Design review of a minibinder against a BCCT-family choline transporter

The starting design was a helical minibinder of 73 residues directed at the high-affinity choline transport protein of Enterobacteriaceae, a BCCT-family transporter. Its third helix lay across a set of target strands, while its second helix rested on neighbouring loops. All structures and effects on binding were computed with a model rather than measured.

Target sequence: MYKSLKVEDYRRESANRDTAPRPLGLQDRLSWKKRLSRLMNYPGTRYTKQMMETVCYPAMEEVAQELRLRGAYVELKSLPPEEGQQLGHLDLLVHMGEEQNFVYQIWPQQYSVPGFTYRARSGKSTYYRLETFLLEGSQGNDLMDYSKEQVITDILDQYERHLNFIHLHREAPGHSVMFPDA

Starting binder sequence: PSLSELIFAGARAAAGNPMLIAAFFRILQQHRDAVDRDRRRGGDPDRDRRRNNRRLASSLRPFLSAAALILRR

Backbone model:
């Protein structure tokens, strides 16, 4: 499920899903409980690291592999934590010759747990969001609890927007954009 | 590093590269726009400034990392 824009707490993914008149099934009951759990979920370092290693990096790796098979020059890097940080970040760079490179980064960003939450009593004072950055800055979304497929879709959506931007600003053919022929 | 140091580092990293210059200025413009929106709403100016400065710093660190990758080629 993609989240965007000003829905500050993306964990309200089904907030815009209006009800359909249908019997409640097991998935419907699990869906609202998962939604509630995400609203109260404050992932720590270990959980965030597992998300990065088992979901985010493999998703970026699949996109990079497919782009490379189609002739693109792609770099994918897992960068170590900066001084004083517990987690690093993930960079995907698609080289575009003389055109603007496509940059997609996943950075774990640390936030304070609000004092009103039940988890403040557990001694945890901070949590992470997995935020995406293009070269121009934060996209405002959080990839926490995305599936690998959802991360792939987000990367491709951003890549498509980047390519559309390049096409709108081309003056003359000097270098081809690395599109796969379909 | 302080916000001023990040801004200076961003400007230095972008120097001489039109793509990086454009991206750096877009980050700064987003910051300016956020400041202007908060001023128009009339909230707590000190809290708004601290939040906006943190967001700018949080955008500049990823920018510097990306610039380092692009320029190392």
């Amino acid at each position: 499920m993609y989240k965007s824009l000003k829905v500050e707490d993306y964990r309200r993914e089904s907030a815009n899903r209006d009800t359909a008149p249908r019997p409640l099934g097991l998935q419907d009951r699990l869906s609202w409980k998962k939604r509630l759990s995400r609203l109260m979920n404050y992932p720590g370092t270990r959980y965030t690291k597992q998300m990065m290693e088992t979901v985010c990096y493999p998703a970026m790796e699949e996109v990079a592999q497919e782009l490379r098979l189609r002739g693109a020059y792609v770099e994918l890097k897992s960068l170590p934590p900066e001084e004083g940080q517990q987690l690093g970040h993930l960079d995907l760079l698609v080289h575009m010759g003389e055109e603007q490179n496509f940059v997609y980064q996943i950075w774990p960003q640390q936030y304070s747990v609000p004092g009103f939450t039940y988890r403040a009593r557990s001694g945890k004072s901070t949590y992470y969001r997995l935020e995406t950055f293009l070269l121009e800055g934060s996209q405002g979304n959080d990839l926490m609890d995305y599936s690998k497929e959802q991360v792939i879709t987000d990367i491709l959506d951003q890549y498509e927007r980047h390519l559309n931007f390049i096409h709108l600003h081309r003056e003359a053919p000097g270098h081809s954009v690395m599109f796969p022929d379909a | 590093p302080s916000l001023s140091e990040l801004i200076f580092a961003g400007a230095r990293a972008a120097a001489g590269n039109p793509m990086l210059i454009a991206a750096f200025f877009r980050i700064l413009q987003q910051h300016r726009d956020a400041v202007d929106r908060d001023r128009r709403r009339g909230g707590d100016p000190d809290r708004d400034r601290r939040r906006n400065n943190r967001r700018l710093a949080s955008s500049l660190r990823p920018f510097l990392s990306a610039a380092a990758l692009i320029l190392r080629r």

On the binder's second helix, Met19, Leu20 and Ala23 gathered around target Leu135, with Met19 also reaching target Gln100, and Arg26 and Ile27 leaned on target Glu136. From the third helix, Phe63 and Ile70 met the same leucine, Pro62 lay against target Trp107 and Phe133, and Leu69 covered target Lys77, Asp91 and Leu93. Binder Ser65 was hydrogen-bonded to target His89 and Asp91, and binder Arg61 formed a salt bridge with target Glu82. Each trial was made on the best design so far, called the parent sequence, and compared with it.

In the first trial, A66G appeared to impair predicted binding severely. Ala66, on the binder's third helix, had only grazed target Val103, Gln105 and Leu135, yet with glycine there the binder could not be placed reliably. Such light contacts hardly explain the loss. Glycine makes a helix more flexible, so the change may have unsettled the segment lying across the strands.

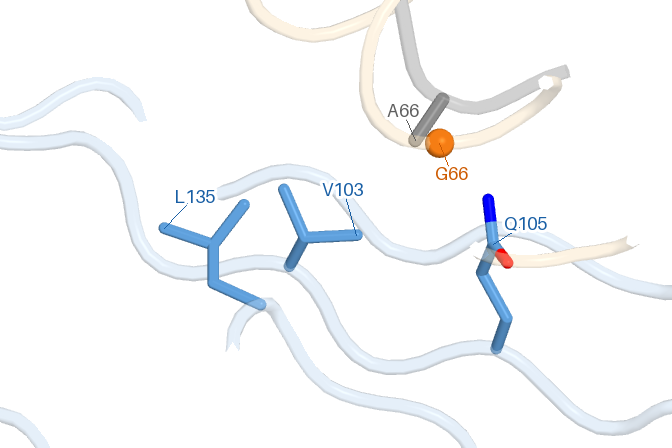
The A66G change near target Val103, Gln105 and Leu135, with the old side chain in gray, the new one in orange and target residues in blue. Only one of the repeated predictions is pictured each time, with dashes for its possible hydrogen bonds; a bond that most other predictions lack is treated as absent in the text.

The binder was next altered by S65G, and its modelled grip was greatly loosened. Ser65, on the same helix, had offered hydrogen bonds to target His89 and Asp91, and the variant had no dependable docking position. Losing the hydroxyl, weakening the helix or both could have been responsible.

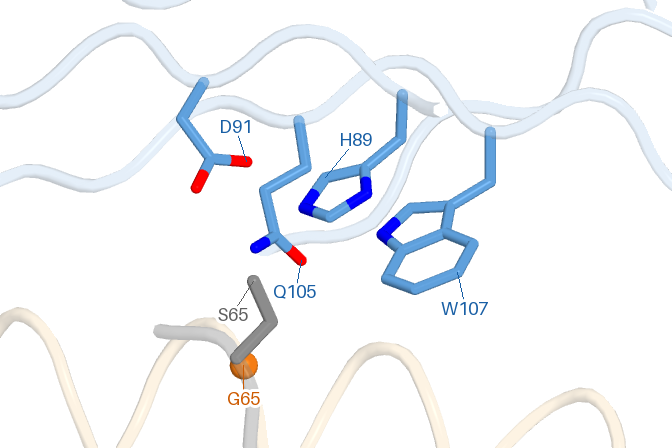
The S65G change with target His89, Asp91, Gln105 and Trp107.

The R26L variant's predicted affinity was about the same as that of the parent sequence. Arginine and leucine both rested against target Glu136 from the second helix, which suggested that the positive charge added little in this pose. The change was not carried forward.

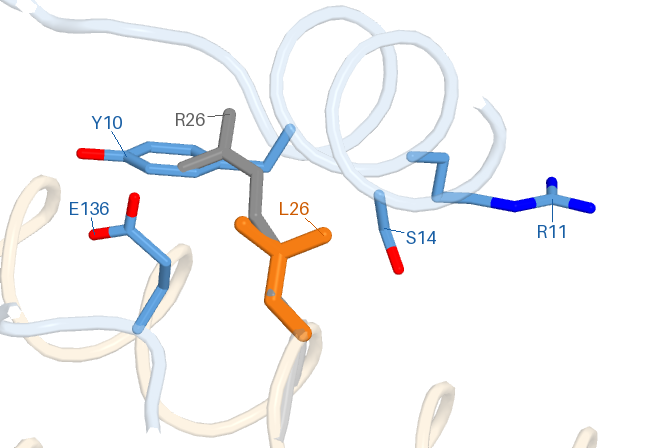
The R26L change with target Tyr10, Arg11, Ser14 and Glu136, the old binder overlaid on the new pose.

The fourth change was P62M, and the binder's computed hold became tighter. Pro62 had touched target Trp107 and Phe133 and made a backbone hydrogen bond to target Gln105. Methionine gave up that bond but kept both aromatic partners and reached target Gln109. Its long, flexible side chain probably fitted the rings better, and removing proline may also have eased the third helix. Elsewhere, binder Ala66 settled onto target Phe133 and Leu135, and the backbone of binder Leu69 bonded to target Asn101, while the links to target Glu82 and His89 disappeared. This variant became the parent sequence.

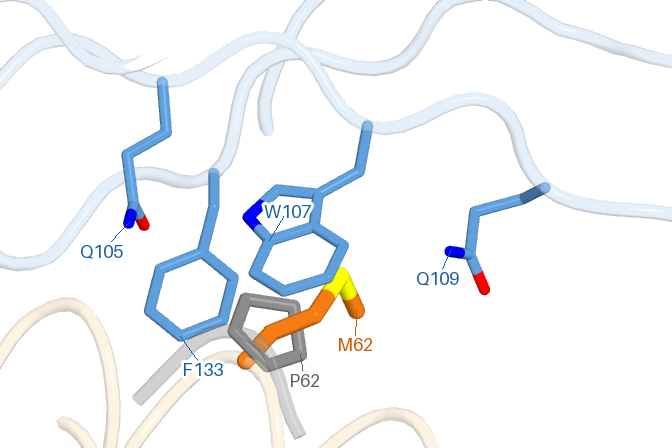
The P62M change with target Gln105, Trp107, Gln109 and Phe133.

F25A appeared to have essentially no effect on predicted binding. Neither phenylalanine nor alanine at this second-helix position kept a lasting contact with the target, so the ring seemed dispensable to the interface. The parent sequence retained Phe25.

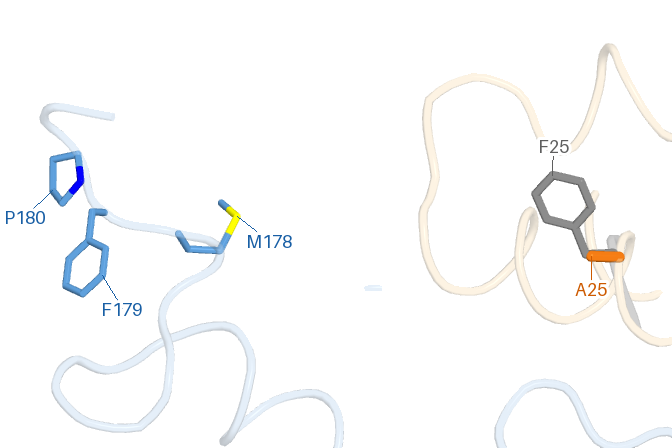
The F25A change with target Met178, Phe179 and Pro180.

When the binder was altered by S65I, its predicted grip was sharply loosened. In the parent sequence Ser65 now bonded to target Gln105 and sat against target Trp107, whereas the isoleucine variant yielded no convincing complex. Isoleucine is bulkier, branched and has no hydroxyl. Together with the glycine result, this suggested a site suited to a small side chain able to form a hydrogen bond.

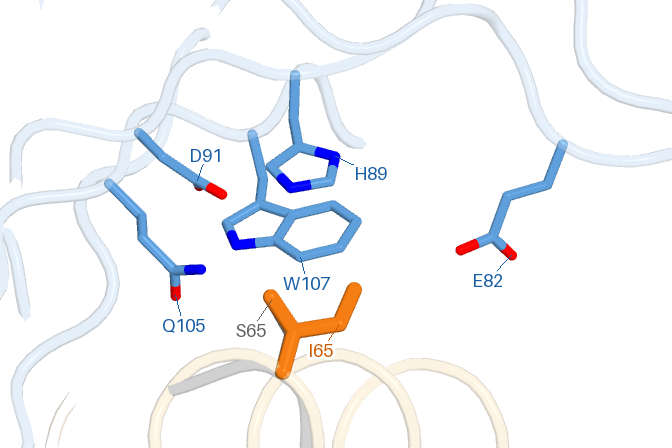
The S65I change, overlaid on the earlier pose, with target Glu82, His89, Asp91, Gln105 and Trp107.

The variant combining M19Y, L20T and L71N had a higher predicted affinity than the parent sequence. On the second helix, Met19 had lain against target Leu135, Glu136 and Phe165, while Tyr19 lay against target Gln100 and Phe165, plausibly benefiting from an aromatic partner. Binder Thr20 only brushed target Leu135, where leucine had made fuller contact. On the third helix, Leu71 had skimmed target Asn101, and Asn71 skimmed both that residue and target Gln100. The backbone of binder Ile70 also gained a hydrogen bond to target Asn101, while binder Phe63 left target Phe133. All three changes were carried forward, though none could be credited individually.

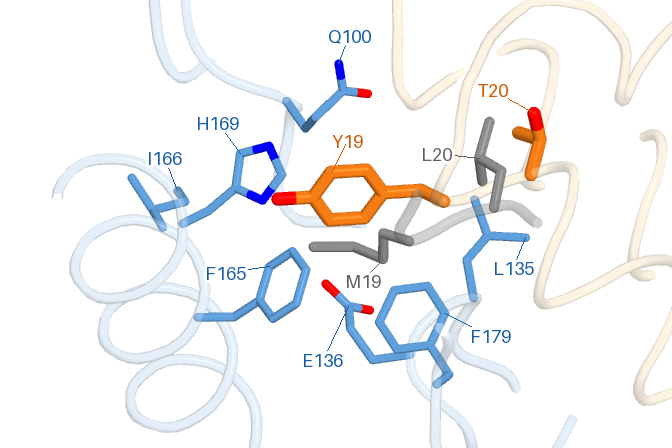
The M19Y and L20T changes with target Gln100, Leu135, Glu136, Phe165, Ile166, His169 and Phe179.

The eighth change was R72Y, and the modelled hold was far looser. Arg72, in the binder's terminal loop, had formed a salt bridge with target Glu75 despite lying near the positive charge of target Lys77. Tyrosine preserved the contact with target Leu93 and the backbone bond to target Asn101, and touched target His95, but could not supply the charge pair. The binder shifted, and its Ala23, Arg26 and Phe63 all lost their contacts with target Leu135. The arginine may therefore have helped keep the whole binder in register.

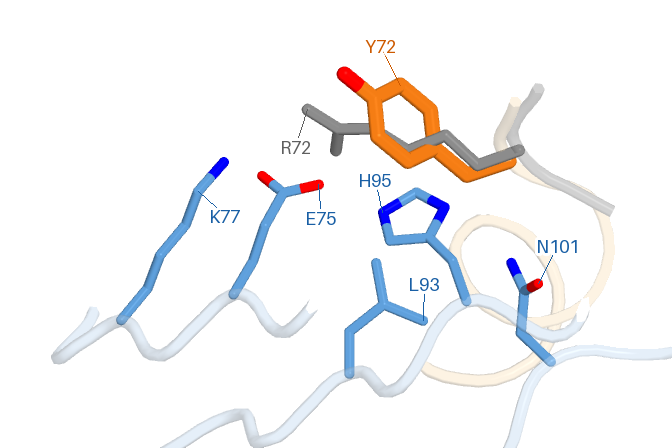
The R72Y change with target Glu75, Lys77, Leu93, His95 and Asn101.

M62Y appeared to impair computed binding greatly. Like methionine, tyrosine contacted target Trp107, Gln109 and Phe133, and it even added a hydrogen bond to the glutamine, so the local contacts did not explain the result. Farther away, binder Thr20 and Ile70 gained contacts with target Leu135 and Val103, respectively, but binder Arg26, Ile27 and Arg55 lost theirs with the target's Leu135 backbone, Phe133 and Tyr111. The rigid ring may have been accommodated at the expense of the surrounding fit.

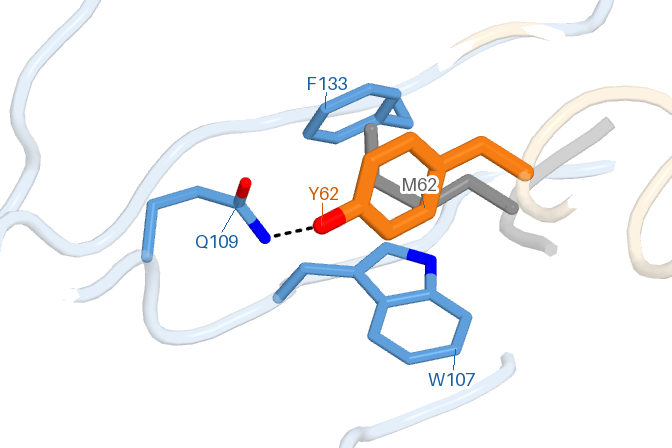
The M62Y change with target Trp107, Gln109 and Phe133.

The binder was then altered by R72Q, and its expected grip was much loosened. Glutamine kept the backbone bond to target Asn101 and removed the like charge beside target Lys77. However, it replaced the salt bridge to target Glu75 with a neutral hydrogen bond and no longer lay on target Leu93. Since tyrosine had kept that leucine contact and also fared badly, the missing charge was the likeliest shared cause.

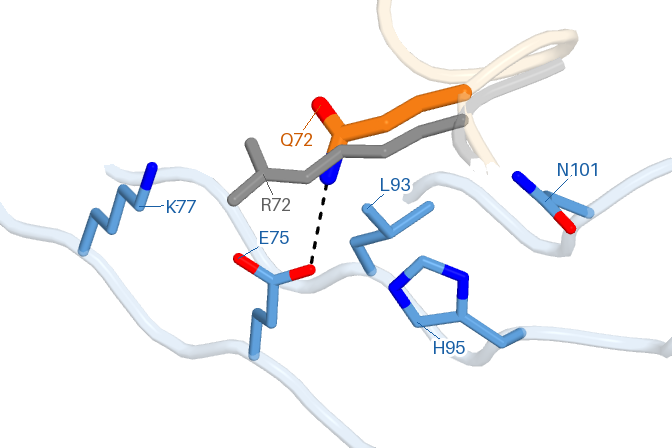
The R72Q change with target Glu75, Lys77, Leu93, His95 and Asn101.

The I70T variant's computed affinity was higher than that of the parent sequence. Near the end of the third helix, Ile70 had rested on target Gln100 and Leu135 while its backbone bonded to target Asn101. Threonine kept the leucine contact and the backbone bonds, and added hydrogen bonds to target Gln100 and the backbone of target Asn101. With both a methyl and a hydroxyl, it seemed well matched to this boundary between a hydrophobic patch and a polar loop. The change joined the parent sequence.

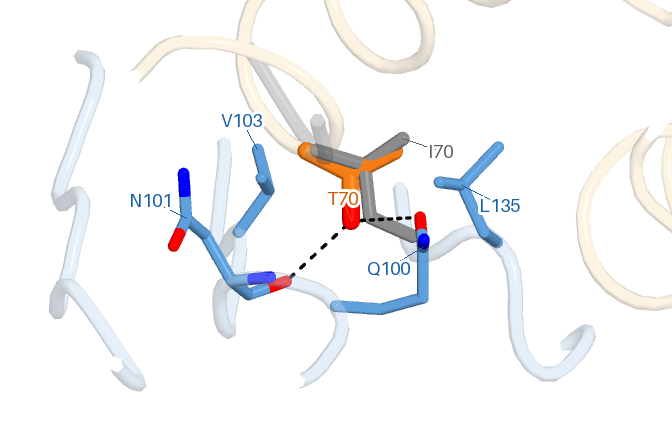
The I70T change with target Gln100, Asn101, Val103 and Leu135.

The twelfth trial combined R26Y, S58K and L69M, and the predicted hold was far looser. Binder Arg26 had bonded to the backbone of target Leu135 and touched target Gly137. On the third helix, Ser58 had bonded to target Gln109, and Leu69 had nestled among target Asp91, Leu93 and Val103. No trustworthy arrangement emerged for the variant. Lost hydrogen bonds or a poorer fit on the strands could have contributed, but the three effects could not be separated.

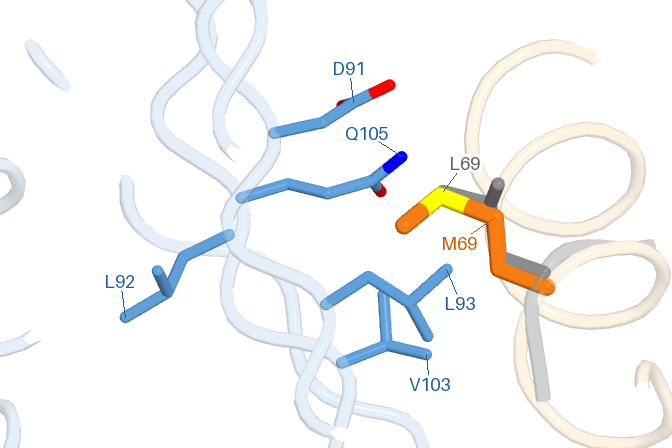
The L69M change, overlaid on the earlier pose, with target Asp91, Leu92, Leu93, Val103 and Gln105.

N17L appeared to impair modelled binding. Asn17, in the binder loop before the second helix, had made a hydrogen bond to target Gln100, which leucine merely grazed. The two side chains are similar in size, so the loss of the polar amide was the probable cause. Asparagine was kept.

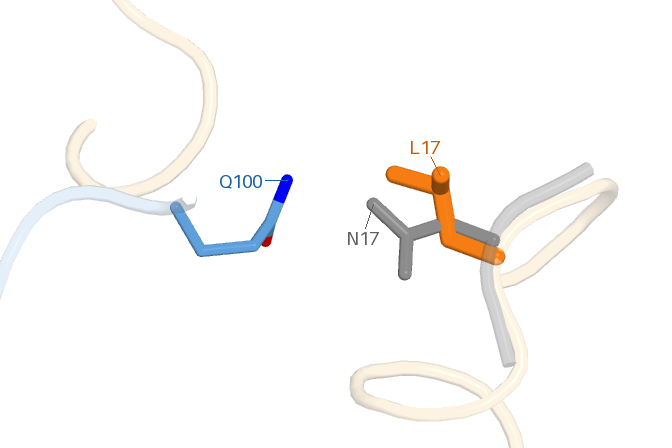
The N17L change with target Gln100.

Altering the binder by A23L, R26L and L69E greatly loosened its computed grip. Binder Ala23 had sat against target Leu135, Arg26 had bonded to that leucine's backbone, and Leu69 had covered target Asp91, Leu93 and Val103. The variant could not be positioned with confidence. Glutamate would be expected to sit poorly beside an aspartate and two hydrophobic residues, and leucine at position 23 might have crowded the target loop, but neither change was tested alone. The earlier neutral result for R26L did not clear it, because that parent sequence lacked the backbone bond.

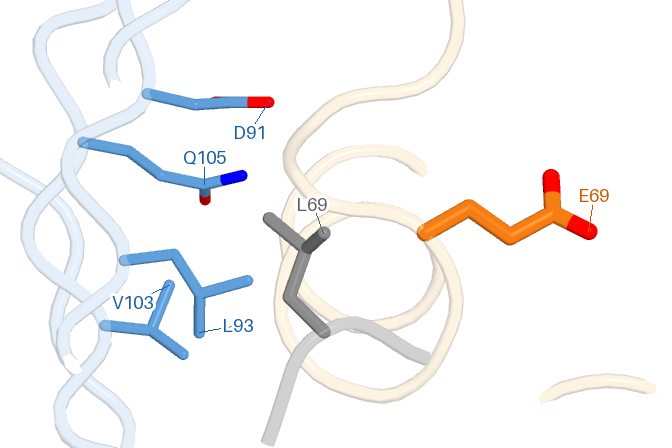
The L69E change, overlaid on the earlier pose, with target Asp91, Leu93, Val103 and Gln105.

The M62L variant's predicted affinity was far lower than that of the parent sequence. Leucine still met target Trp107 and Phe133 but no longer reached target Gln109. Binder Phe63 regained target Phe133, while binder Thr70 lost its bond to target Gln100 and binder Arg72 lost a contact with target His95. Taken with proline and tyrosine, this suggested that the site depended on methionine's reach and flexibility as well as its hydrophobicity. Met62 stayed.

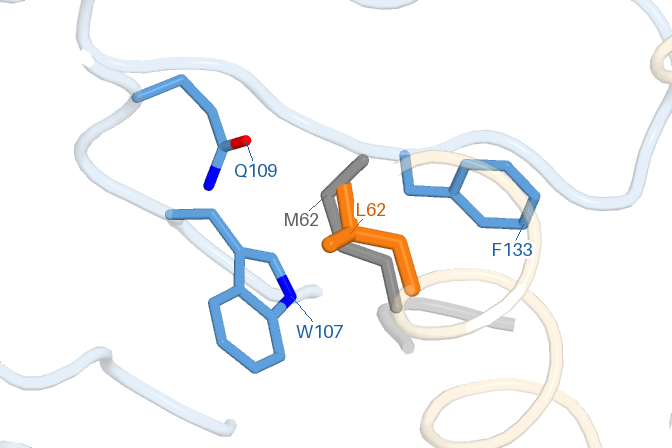
The M62L change with target Trp107, Gln109 and Phe133.

The best design overall came from the eleventh trial and carried M19Y, L20T, P62M, I70T and L71N. It was predicted to bind far better than the starting design, with a confidently modelled interface.

Final binder sequence: PSLSELIFAGARAAAGNPYTIAAFFRILQQHRDAVDRDRRRGGDPDRDRRRNNRRLASSLRMFLSAAALTNRR

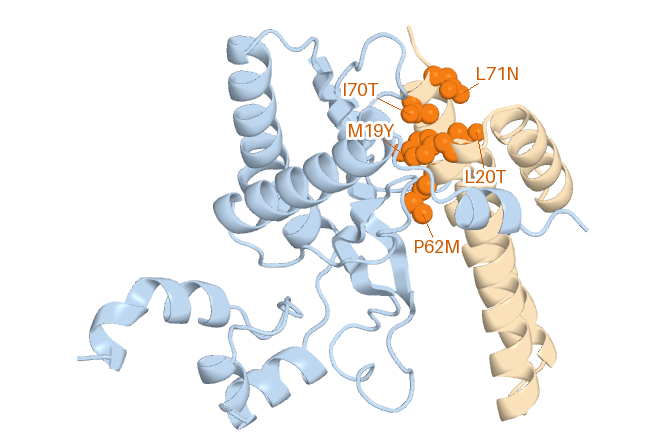
The whole final complex, with the target in pale blue, the binder in pale orange and side chains that differ from the start as orange spheres.

Along the target's strands, the predictions favored a third helix with flexible methionine at position 62 against target Trp107, Gln109 and Phe133, small polar serine at 65 bonding to target Gln105, and alanine at 66. Hydrophobic Leu69 and polar Ser58 completed that face of the binder, though neither was varied alone. Target Leu135 was surrounded by binder Tyr19, Ala23, Phe63, Ala66 and Thr70, with Arg26 bonding to its backbone. In the final model, Tyr19 also met target Phe165 and bonded to target Glu136 and His162, but its own contribution was never isolated.

At the edges, the predictions favored specific polar partners: asparagine at binder position 17 for target Gln100, threonine at 70 for target Gln100 and Asn101, and positively charged arginine at 72 for target Glu75. Binder position 25 tolerated losing its ring. The changes to avoid, on this computed evidence, were glycine at 65 or 66, isoleucine at 65, leucine or tyrosine in place of Met62, leucine at 17, and neutral replacements for Arg72.